Client: A lone leucine sits among three aspartates in a loop of my target, a DUF4242 domain-containing protein from the Terrabacteria group. I have an 88-residue helical minibinder designed against the surface that includes this loop.

The target sequence is: MARYLVIHTPIELEDTSVQVPARMAELARFAGAEDANPRWLKTWSPDLSDDRIFSLWDAERGAEIERVLLRFDFSTHMRMEALRVWEWGPEEVLASDTNVSVTSTE

The starting binder is: SSAEEMREFVREKVKLLRAQVRALERAVAEAERGGASREELRELLERVQNAIRRAISIAVMQDPSPEVEDLYKRLIGLYATVKRLLRQ

Predicted structure:
Amino acid sequence: MARYLVIHTPIELEDTSVQVPARMAELARFAGAEDANPRWLKTWSPDLSDDRIFSLWDAERGAEIERVLLRFDFSTHMRMEALRVWEWGPEEVLASDTNVSVTSTE
Amino acid sequence: SSAEEMREFVREKVKLLRAQVRALERAVAEAERGGASREELRELLERVQNAIRRAISIAVMQDPSPEVEDLYKRLIGLYATVKRLLRQ
Repeated sequence: MARYLVIHTPIELEDTSVQVPARMAELARFAGAEDANPRWLKTWSPDLSDDRIFSLWDAERGAEIERVLLRFDFSTHMRMEALRVWEWGPEEVLASDTNVSVTSTE
Repeated sequence: SSAEEMREFVREKVKLLRAQVRALERAVAEAERGGASREELRELLERVQNAIRRAISIAVMQDPSPEVEDLYKRLIGLYATVKRLLRQ
């Protein structure tokens, strides 16, 4: 099981259906379930001028995410790029500094 | 709540999209009457495509409202019209 950041970009019209996306609730119920594999965890939508969206998944491989998105007709509207990622932030950075405090008695 | 904040965010995006679609409808109608240059039509096509991308990005956040479905259908029609004008 690995963590993926997935970048979704709207497909150019010539490759898109005439119908608006309409299966997001089905996708959310299927991939958002606690026991889902792959599992959709979260999505970010940038403000105003960027029409991409960014989603966070747990999956064994990126191809499994792609199959779920195909199954629910998401891929008809957006192409994806899956990046395997490791999350880190201030707590991880500060934990490294805290672990050095033992040497302060020199 | 986070669900209420999301609905407000979607509502603001739809408001902007609605205004954009209305402006594009006027511009396409004018281009159709006025014999717009090829360069003007290409610029107009790009604007329609941008609006379609925005409509998609809104629709994937929630199941689409009847208004979002209507705006999308209107944009698809505008896209087809501008493409036709470019081929004349």

Consultant: That leucine is the target's Leu48. The structures and outcomes here all come from computation, with nothing measured by experiment. Each mutant changes only the binder and is compared with the running best, initially your starting design.

Client: Ser57, on the binder's second helix, hydrogen-bonds to and packs against the target's Asp51. If I introduce leucine in place of Ser57, does binding go down?

Consultant: No, it is predicted to hold steady, so the running best stays. Leucine loses the hydrogen bond but still touches Asp51, whose salt bridge passes from the binder's Arg54 to Arg53. The serine hydroxyl seems dispensable here.

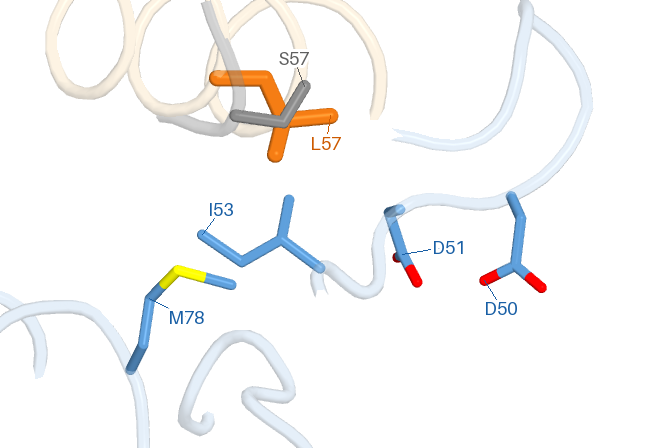
Leucine in place of Ser57 near the target's Asp50, Asp51, Ile53 and Met78, with the old side chain gray, the new one orange and target residues blue. The close-ups each come from a single predicted structure, whose polar contacts are dashed; the description keeps to bonds found in a majority of the models.

Client: On the second helix, Arg53 packs on the target's Pro10 and Asp51 and pairs with its Glu12, while Arg54 pairs with Asp51 and bonds to the Leu48 backbone. Tyr79, on the third helix, grazes the target's Leu13 and Glu14. Is tyrosine in place of both arginines, with valine in place of Tyr79, likely to strengthen binding?

Consultant: No, the prediction is weaker binding. The tyrosines lie against the target, but both salt bridges vanish, and Val79 finds no lasting contact. Removing positive charge beside acidic residues may hurt, though the valine could share the blame.

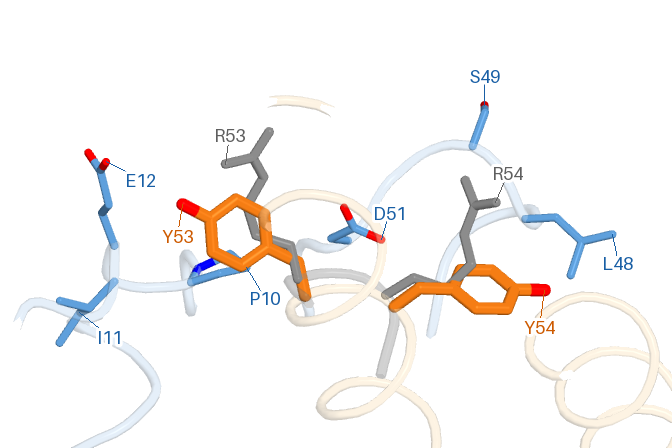
Tyrosines in place of Arg53 and Arg54, with the target's Pro10, Glu12, Leu48 and Asp51.

Client: Asp63, in the loop after the second helix, bonds to the target backbone at Met24 and Ala25. Ile76, on the third helix, packs on the target's Leu13. Are leucine in place of Asp63 and serines in place of Arg54 and Ile76 likely to make the binder stickier?

Consultant: No, it is predicted to be less sticky. Ser54 bonds to the target's Asp51 and Ser76 to its Thr16 backbone, but Leu63 loses touch. A leucine side chain cannot hydrogen-bond and a serine cannot form a salt bridge, so either loss might contribute.

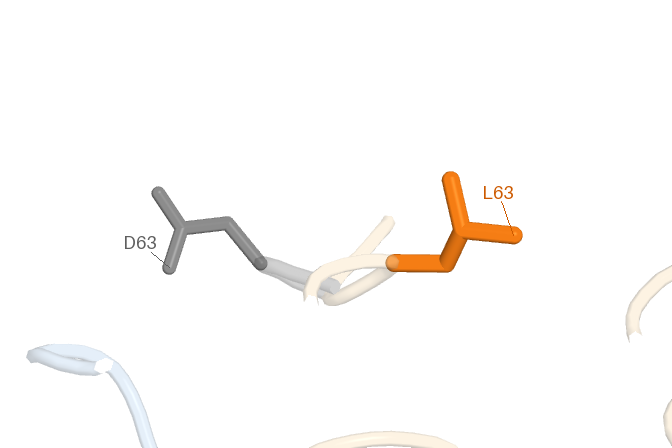
Leucine in place of Asp63, with the old binder laid onto the new pose and no target residue near enough to draw.

Client: Ala59, on the second helix, rests against the target's Pro21. Suppose arginine were present in place of Ala59. Would this become a poorer binder?

Consultant: No, a better one by prediction, and it becomes the running best. Arg59 hydrogen-bonds to the backbone of the target's Gln19. Its length probably lets it reach a loop carbonyl that alanine cannot use.

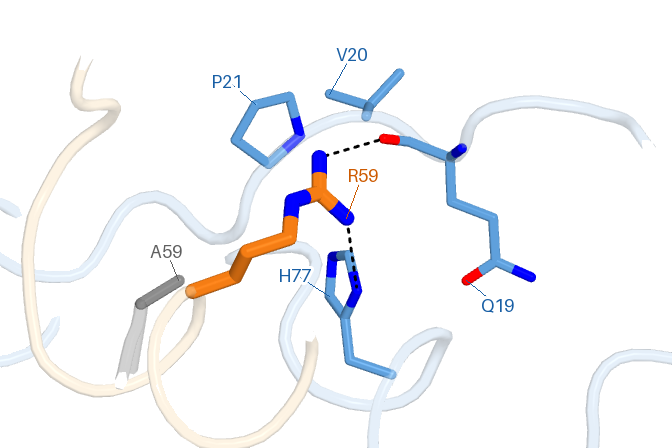
Arginine in place of Ala59, with the target's Gln19, Val20, Pro21 and His77.

Client: In that design, Tyr79 bonds to the backbone of the target's Leu13. In your view, does phenylalanine in place of Tyr79 make the binder stick better?

Consultant: Yes, predicted binding improves, and this mutant is the new running best. Phe79 packs on the target's Leu13 and Asp15, while the binder's Gln49 picks up a bond to the Leu13 backbone. Without its hydroxyl, the ring may settle more comfortably against the loop.

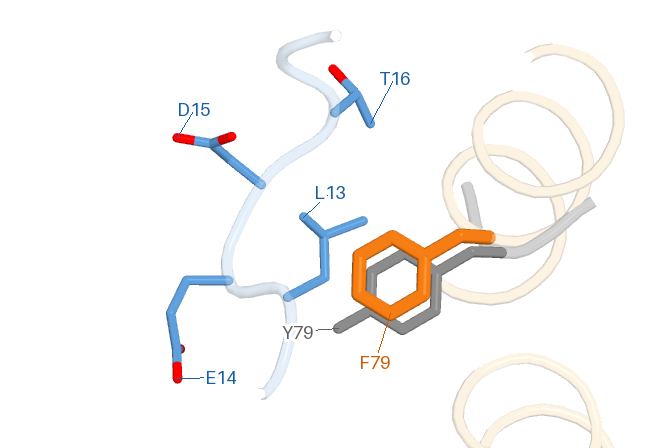
Phenylalanine in place of Tyr79, with the target's Leu13 through Thr16.

Client: Ser57 now bonds to the backbone of the target's Asp51, Asp63 still holds Met24 and Ala25, and Ala80, on the third helix, touches the target's Thr16. Predict the consequence for target engagement of histidine in place of Ser57, lysine in place of Asp63 and glutamine in place of Ala80.

Consultant: Probably far weaker engagement. His57 adds contacts with the target's Ser45 and Ile53, but Lys63 has no stable partner and Gln80 only brushes Thr16. I suspect the charge reversal, since lysine cannot accept hydrogen bonds from backbone amides as aspartate can, but it is not tested alone.

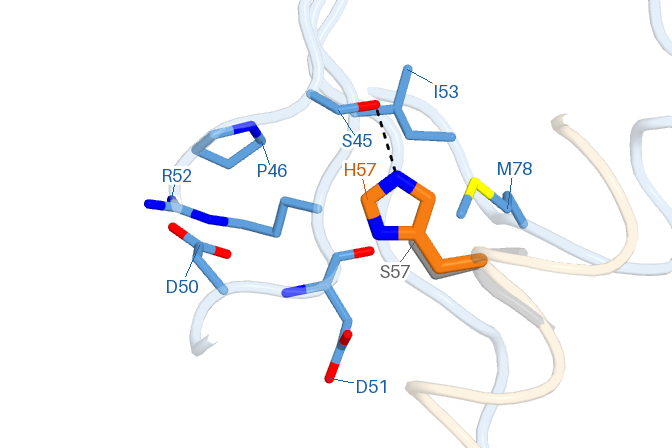
Histidine in place of Ser57, with the target's Ser45, Asp51, Ile53 and their neighbors.

Client: Val60, on the second helix, packs against the target's Phe74, His77 and Met78. If I introduce tyrosine in place of Val60, does binding go down?

Consultant: Yes, it is predicted to drop. Tyr60 keeps those partners and adds backbone bonds to the target's Asp73, Phe74 and His77, so the contacts alone don't explain it. Perhaps this patch suits a compact nonpolar group better than a large ring with a hydroxyl.

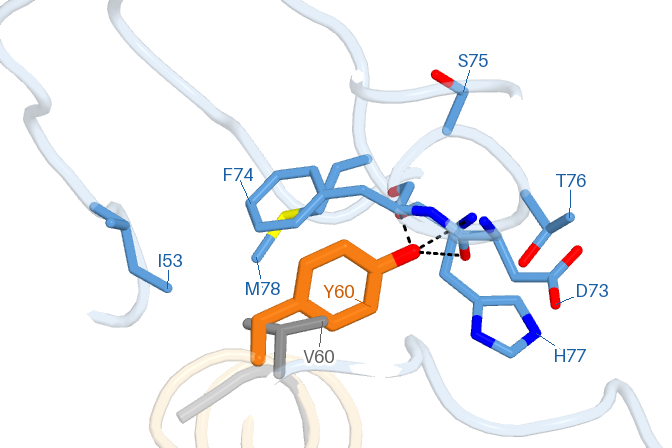
Tyrosine in place of Val60, with the target's Ile53 and Asp73 through Met78.

Client: Ile76 now lies against the target's Thr16 and Val18. Is valine in place of Ile76 likely to strengthen binding?

Consultant: No, it is predicted to be neutral, and the running best is unchanged. Val76 touches the same residues, which suggests that a branched nonpolar side chain can spare a carbon here.

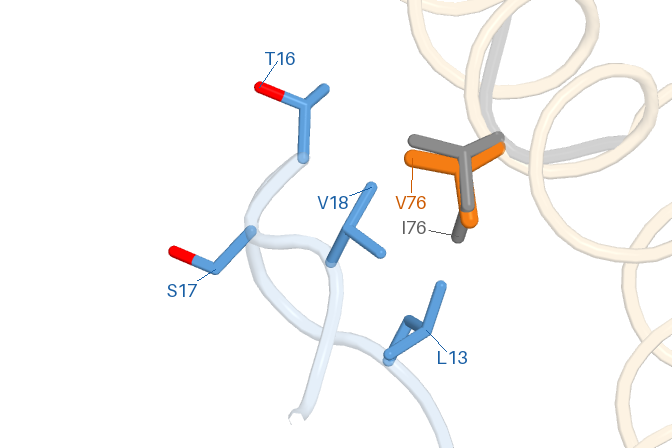
Valine in place of Ile76, with the target's Leu13, Thr16, Ser17 and Val18.

Client: Phe79 rests on the target's Leu13 and Asp15. Is glutamine in place of Phe79 likely to make the binder stickier?

Consultant: No, it is predicted to be far less sticky. Gln79 only skims the target's Leu13 and Glu14, and the binder's Gln49 loses its bond to the Leu13 backbone. A flexible polar side chain seems a poor substitute for the ring's broad nonpolar face.

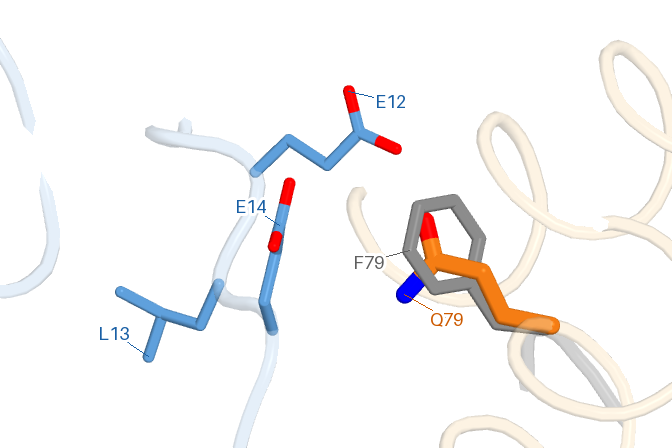
Glutamine in place of Phe79, with the target's Glu12, Leu13 and Glu14 and the old binder laid onto the new pose.

Client: The binder's Glu12 and Lys13, on its first helix, both touch the target's Leu48. Lys13 also bonds to the Asp50 backbone and pairs with Asp51. Suppose the binder had leucine in place of Glu12, proline in place of Lys13 and leucine in place of Phe79. Would it be a poorer binder?

Consultant: Yes, a far poorer one by prediction, with no reliable bound arrangement from which to read contacts. Proline removes the charge and tends to break helices, making it a plausible culprit, but the ring at 79 is gone too.

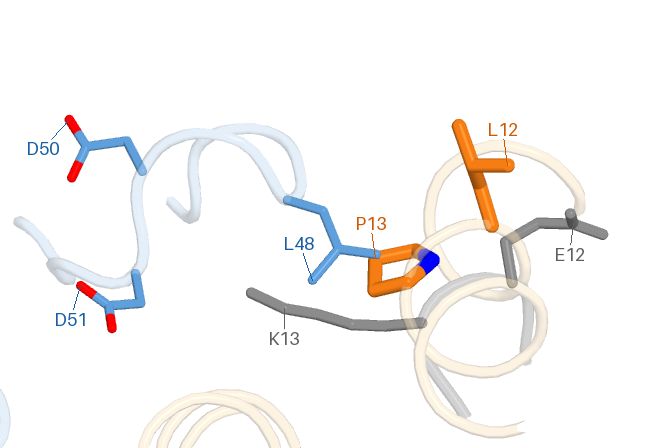
Proline in place of the binder's Lys13 and leucine in place of its Glu12, with the target's Leu48, Asp50 and Asp51.

Client: In the running best, Arg53 simply packs on the target's Pro10. Would you say asparagine in place of Arg53 makes the binder stick better?

Consultant: No, predicted binding stays roughly where it is, and the arginine is kept. Asn53 also touches Pro10. With no salt bridge here to lose, the charge apparently matters little.

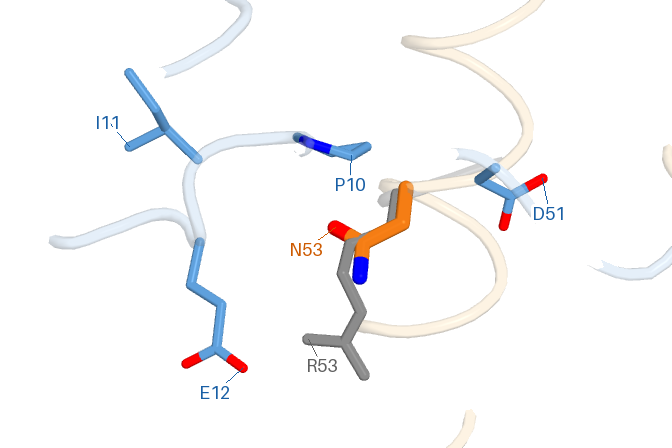
Asparagine in place of Arg53, with the target's Pro10, Ile11, Glu12 and Asp51.

Client: Predict the consequence for target engagement of valine in place of Phe79, the ring against the target's Leu13 and Asp15.

Consultant: Probably weaker engagement. Val79 makes no persistent contact, and the first helix loses some of its hold on the target's Leu48 loop. Valine is nonpolar but presumably too short. Taken with the glutamine result, this suggests that the position needs reach as well as a nonpolar surface.

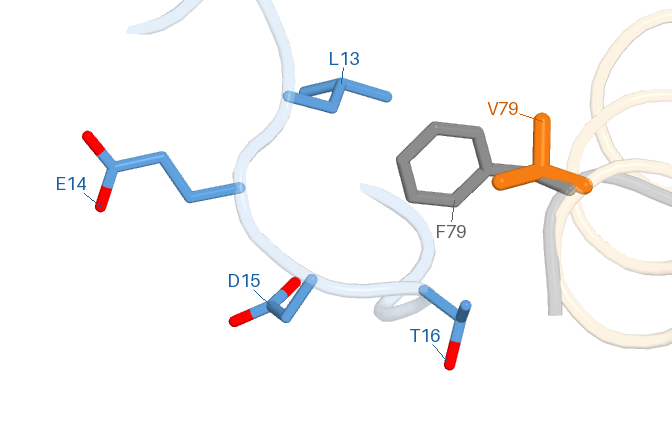
Valine in place of Phe79, with the target's Leu13 through Thr16.

Client: Pro64, in the binder's loop, packs on the target's Pro21. If I introduce valine in place of Pro64, does binding go down?

Consultant: Yes, the predictions show a drop. Val64 still touches Pro21, but the binder's distant Lys13 loses its bonds to the target's Asp50 and Asp51. Proline's rigidity may help set how the whole binder sits.

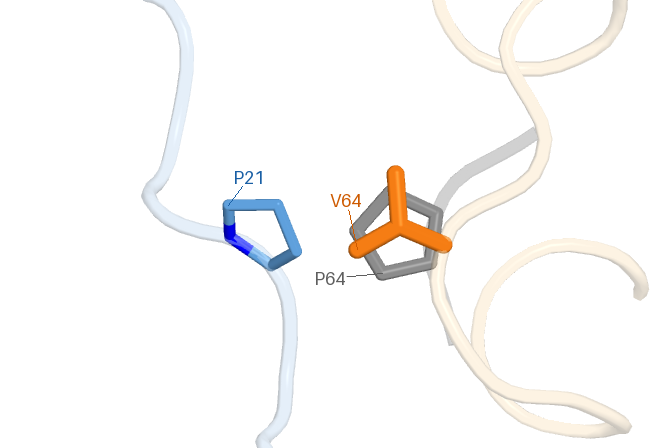
Valine in place of Pro64, beside the target's Pro21.

Client: Ile56, on the second helix, packs on the target's Pro10 and His77, while Ser57 and Arg59 bond to the target backbone at Asp51 and Gln19. Are tyrosines in place of Ile56 and Arg59, with arginine in place of Ser57, likely to strengthen binding?

Consultant: No, they are predicted to weaken it greatly, and no trustworthy complex emerges. So much bulk on the central helix may crowd the target, although I cannot single out one mutation.

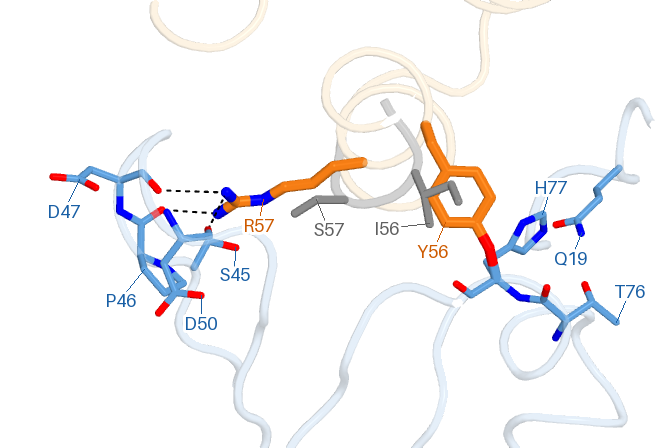
Tyrosine in place of Ile56 and arginine in place of Ser57, with target residues including Gln19, Ser45, Asp50 and His77.

Client: Met61, late in the second helix, only just reaches the target's Ser45. Is serine in place of Met61 likely to make the binder stickier?

Consultant: No, it is expected to be less sticky. Ser61 has no regular target contact, and the binder's Phe9 comes away from the target's Asp47 and Leu48. Methionine may be supporting the neighboring first helix, so a faint target contact does not make a residue expendable.

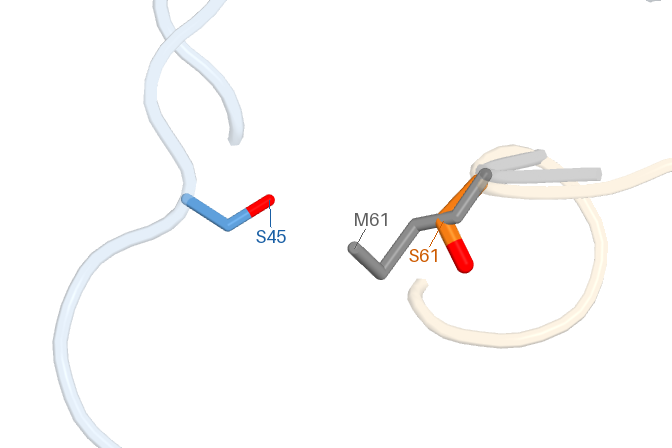
Serine in place of Met61, with the target's Ser45.

Client: Leu16, on the first helix, packs on the target's Leu48. Arg53 touches the target's Pro10, and Ile56 its Pro10 and His77. Suppose there were isoleucine in place of Leu16, lysine in place of Arg53 and serine in place of Ile56. Would this be a poorer binder?

Consultant: No, it is predicted to be a better one and takes over as the running best. Ile16 keeps Leu48, Lys53 packs on the target's Pro10 and Glu12, and Ser56 scarcely touches His77 and Met78. The binder's Arg54 regains its salt bridge with Asp51, and its Tyr72 bonds to the target's Gln19 backbone. Less bulk may let the helix seat better, but the credit belongs to the set.

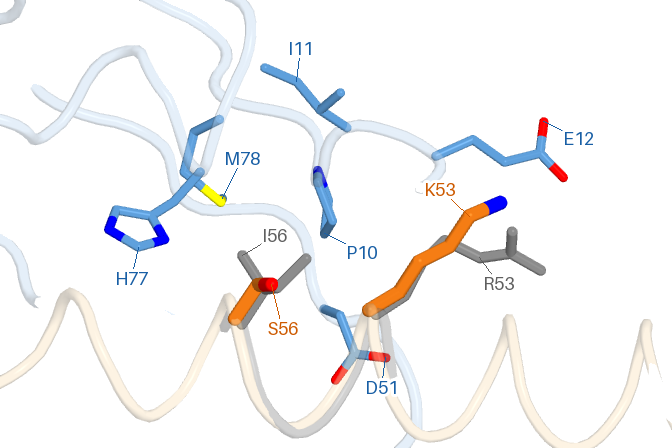
Lysine in place of Arg53 and serine in place of Ile56, with the target's Pro10, Glu12, Asp51, His77 and Met78.

Client: Phe9, on the first helix, covers the target's Ser45, Asp47 and Leu48. Arg59 still bonds to the target backbone at Gln19, and Asp63 at Met24 and Ala25. Do you think valine in place of Phe9, tryptophan in place of Arg59 and glutamate in place of Asp63 make the binder stick better?

Consultant: No, predicted binding is far worse. Val9 hardly reaches Leu48, Trp59 trades the Gln19 bond for packing on the target's Pro21 and His77, and Glu63 holds Ala25 but not Met24. Any of these losses could contribute.

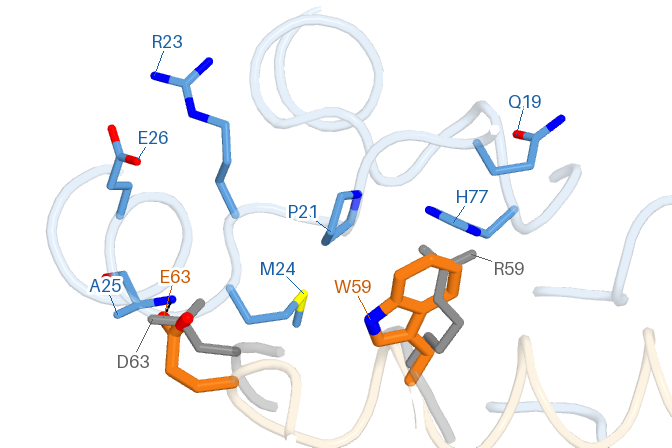
Tryptophan in place of Arg59 and glutamate in place of Asp63, with the target's Gln19, Pro21, Met24, Ala25 and His77.

Client: Which design comes out best overall?

Consultant: The one carrying Ile16, Lys53, Ser56, Arg59 and Phe79. It is predicted to bind far better than the start, with a confidently modelled interface.

Its sequence is: SSAEEMREFVREKVKILRAQVRALERAVAEAERGGASREELRELLERVQNAIKRASSIRVMQDPSPEVEDLYKRLIGLFATVKRLLRQ

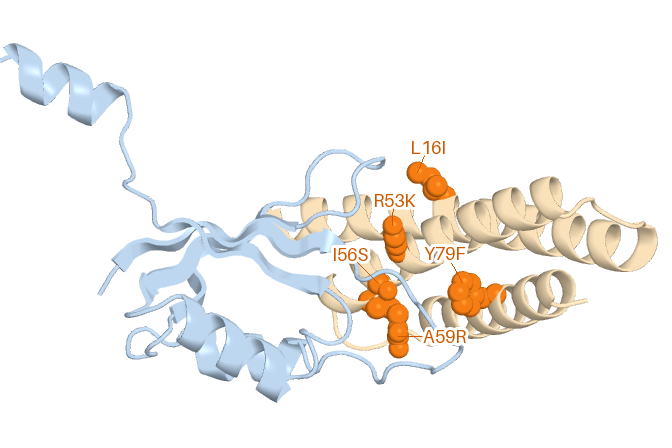
The whole final complex, with the target pale blue, the binder pale orange and the side chains that differ from the start as orange spheres.

Client: So what does this target want from a binder?

Consultant: The predictions favor a binder that holds the target's loops with nonpolar packing and backbone hydrogen bonds. The clearest support is for phenylalanine at 79 against the target's Leu13 and arginine at 59 reaching its Gln19 backbone. They also favor compact valine at 60 against the target's Phe74, His77 and Met78, proline at 64, and methionine at 61 as a probable support. Isoleucine or valine serves at 76, and position 53 tolerates losing its charge.

Other preferences rest on combined mutations and are less certain. The best design surrounds the target's Leu48 with Phe9 and Ile16, meets its Asp51 with positive Lys13 and Arg54, keeps position 56 small, and uses Asp63 to hold the target backbone at Met24 and Ala25.

The predictions argue against a short or flexible polar side chain at 79 and tyrosine at 60, and more tentatively against proline in the first helix, heavy bulk on the second, or replacing Asp63. Extra contacts alone do not ensure better predicted binding.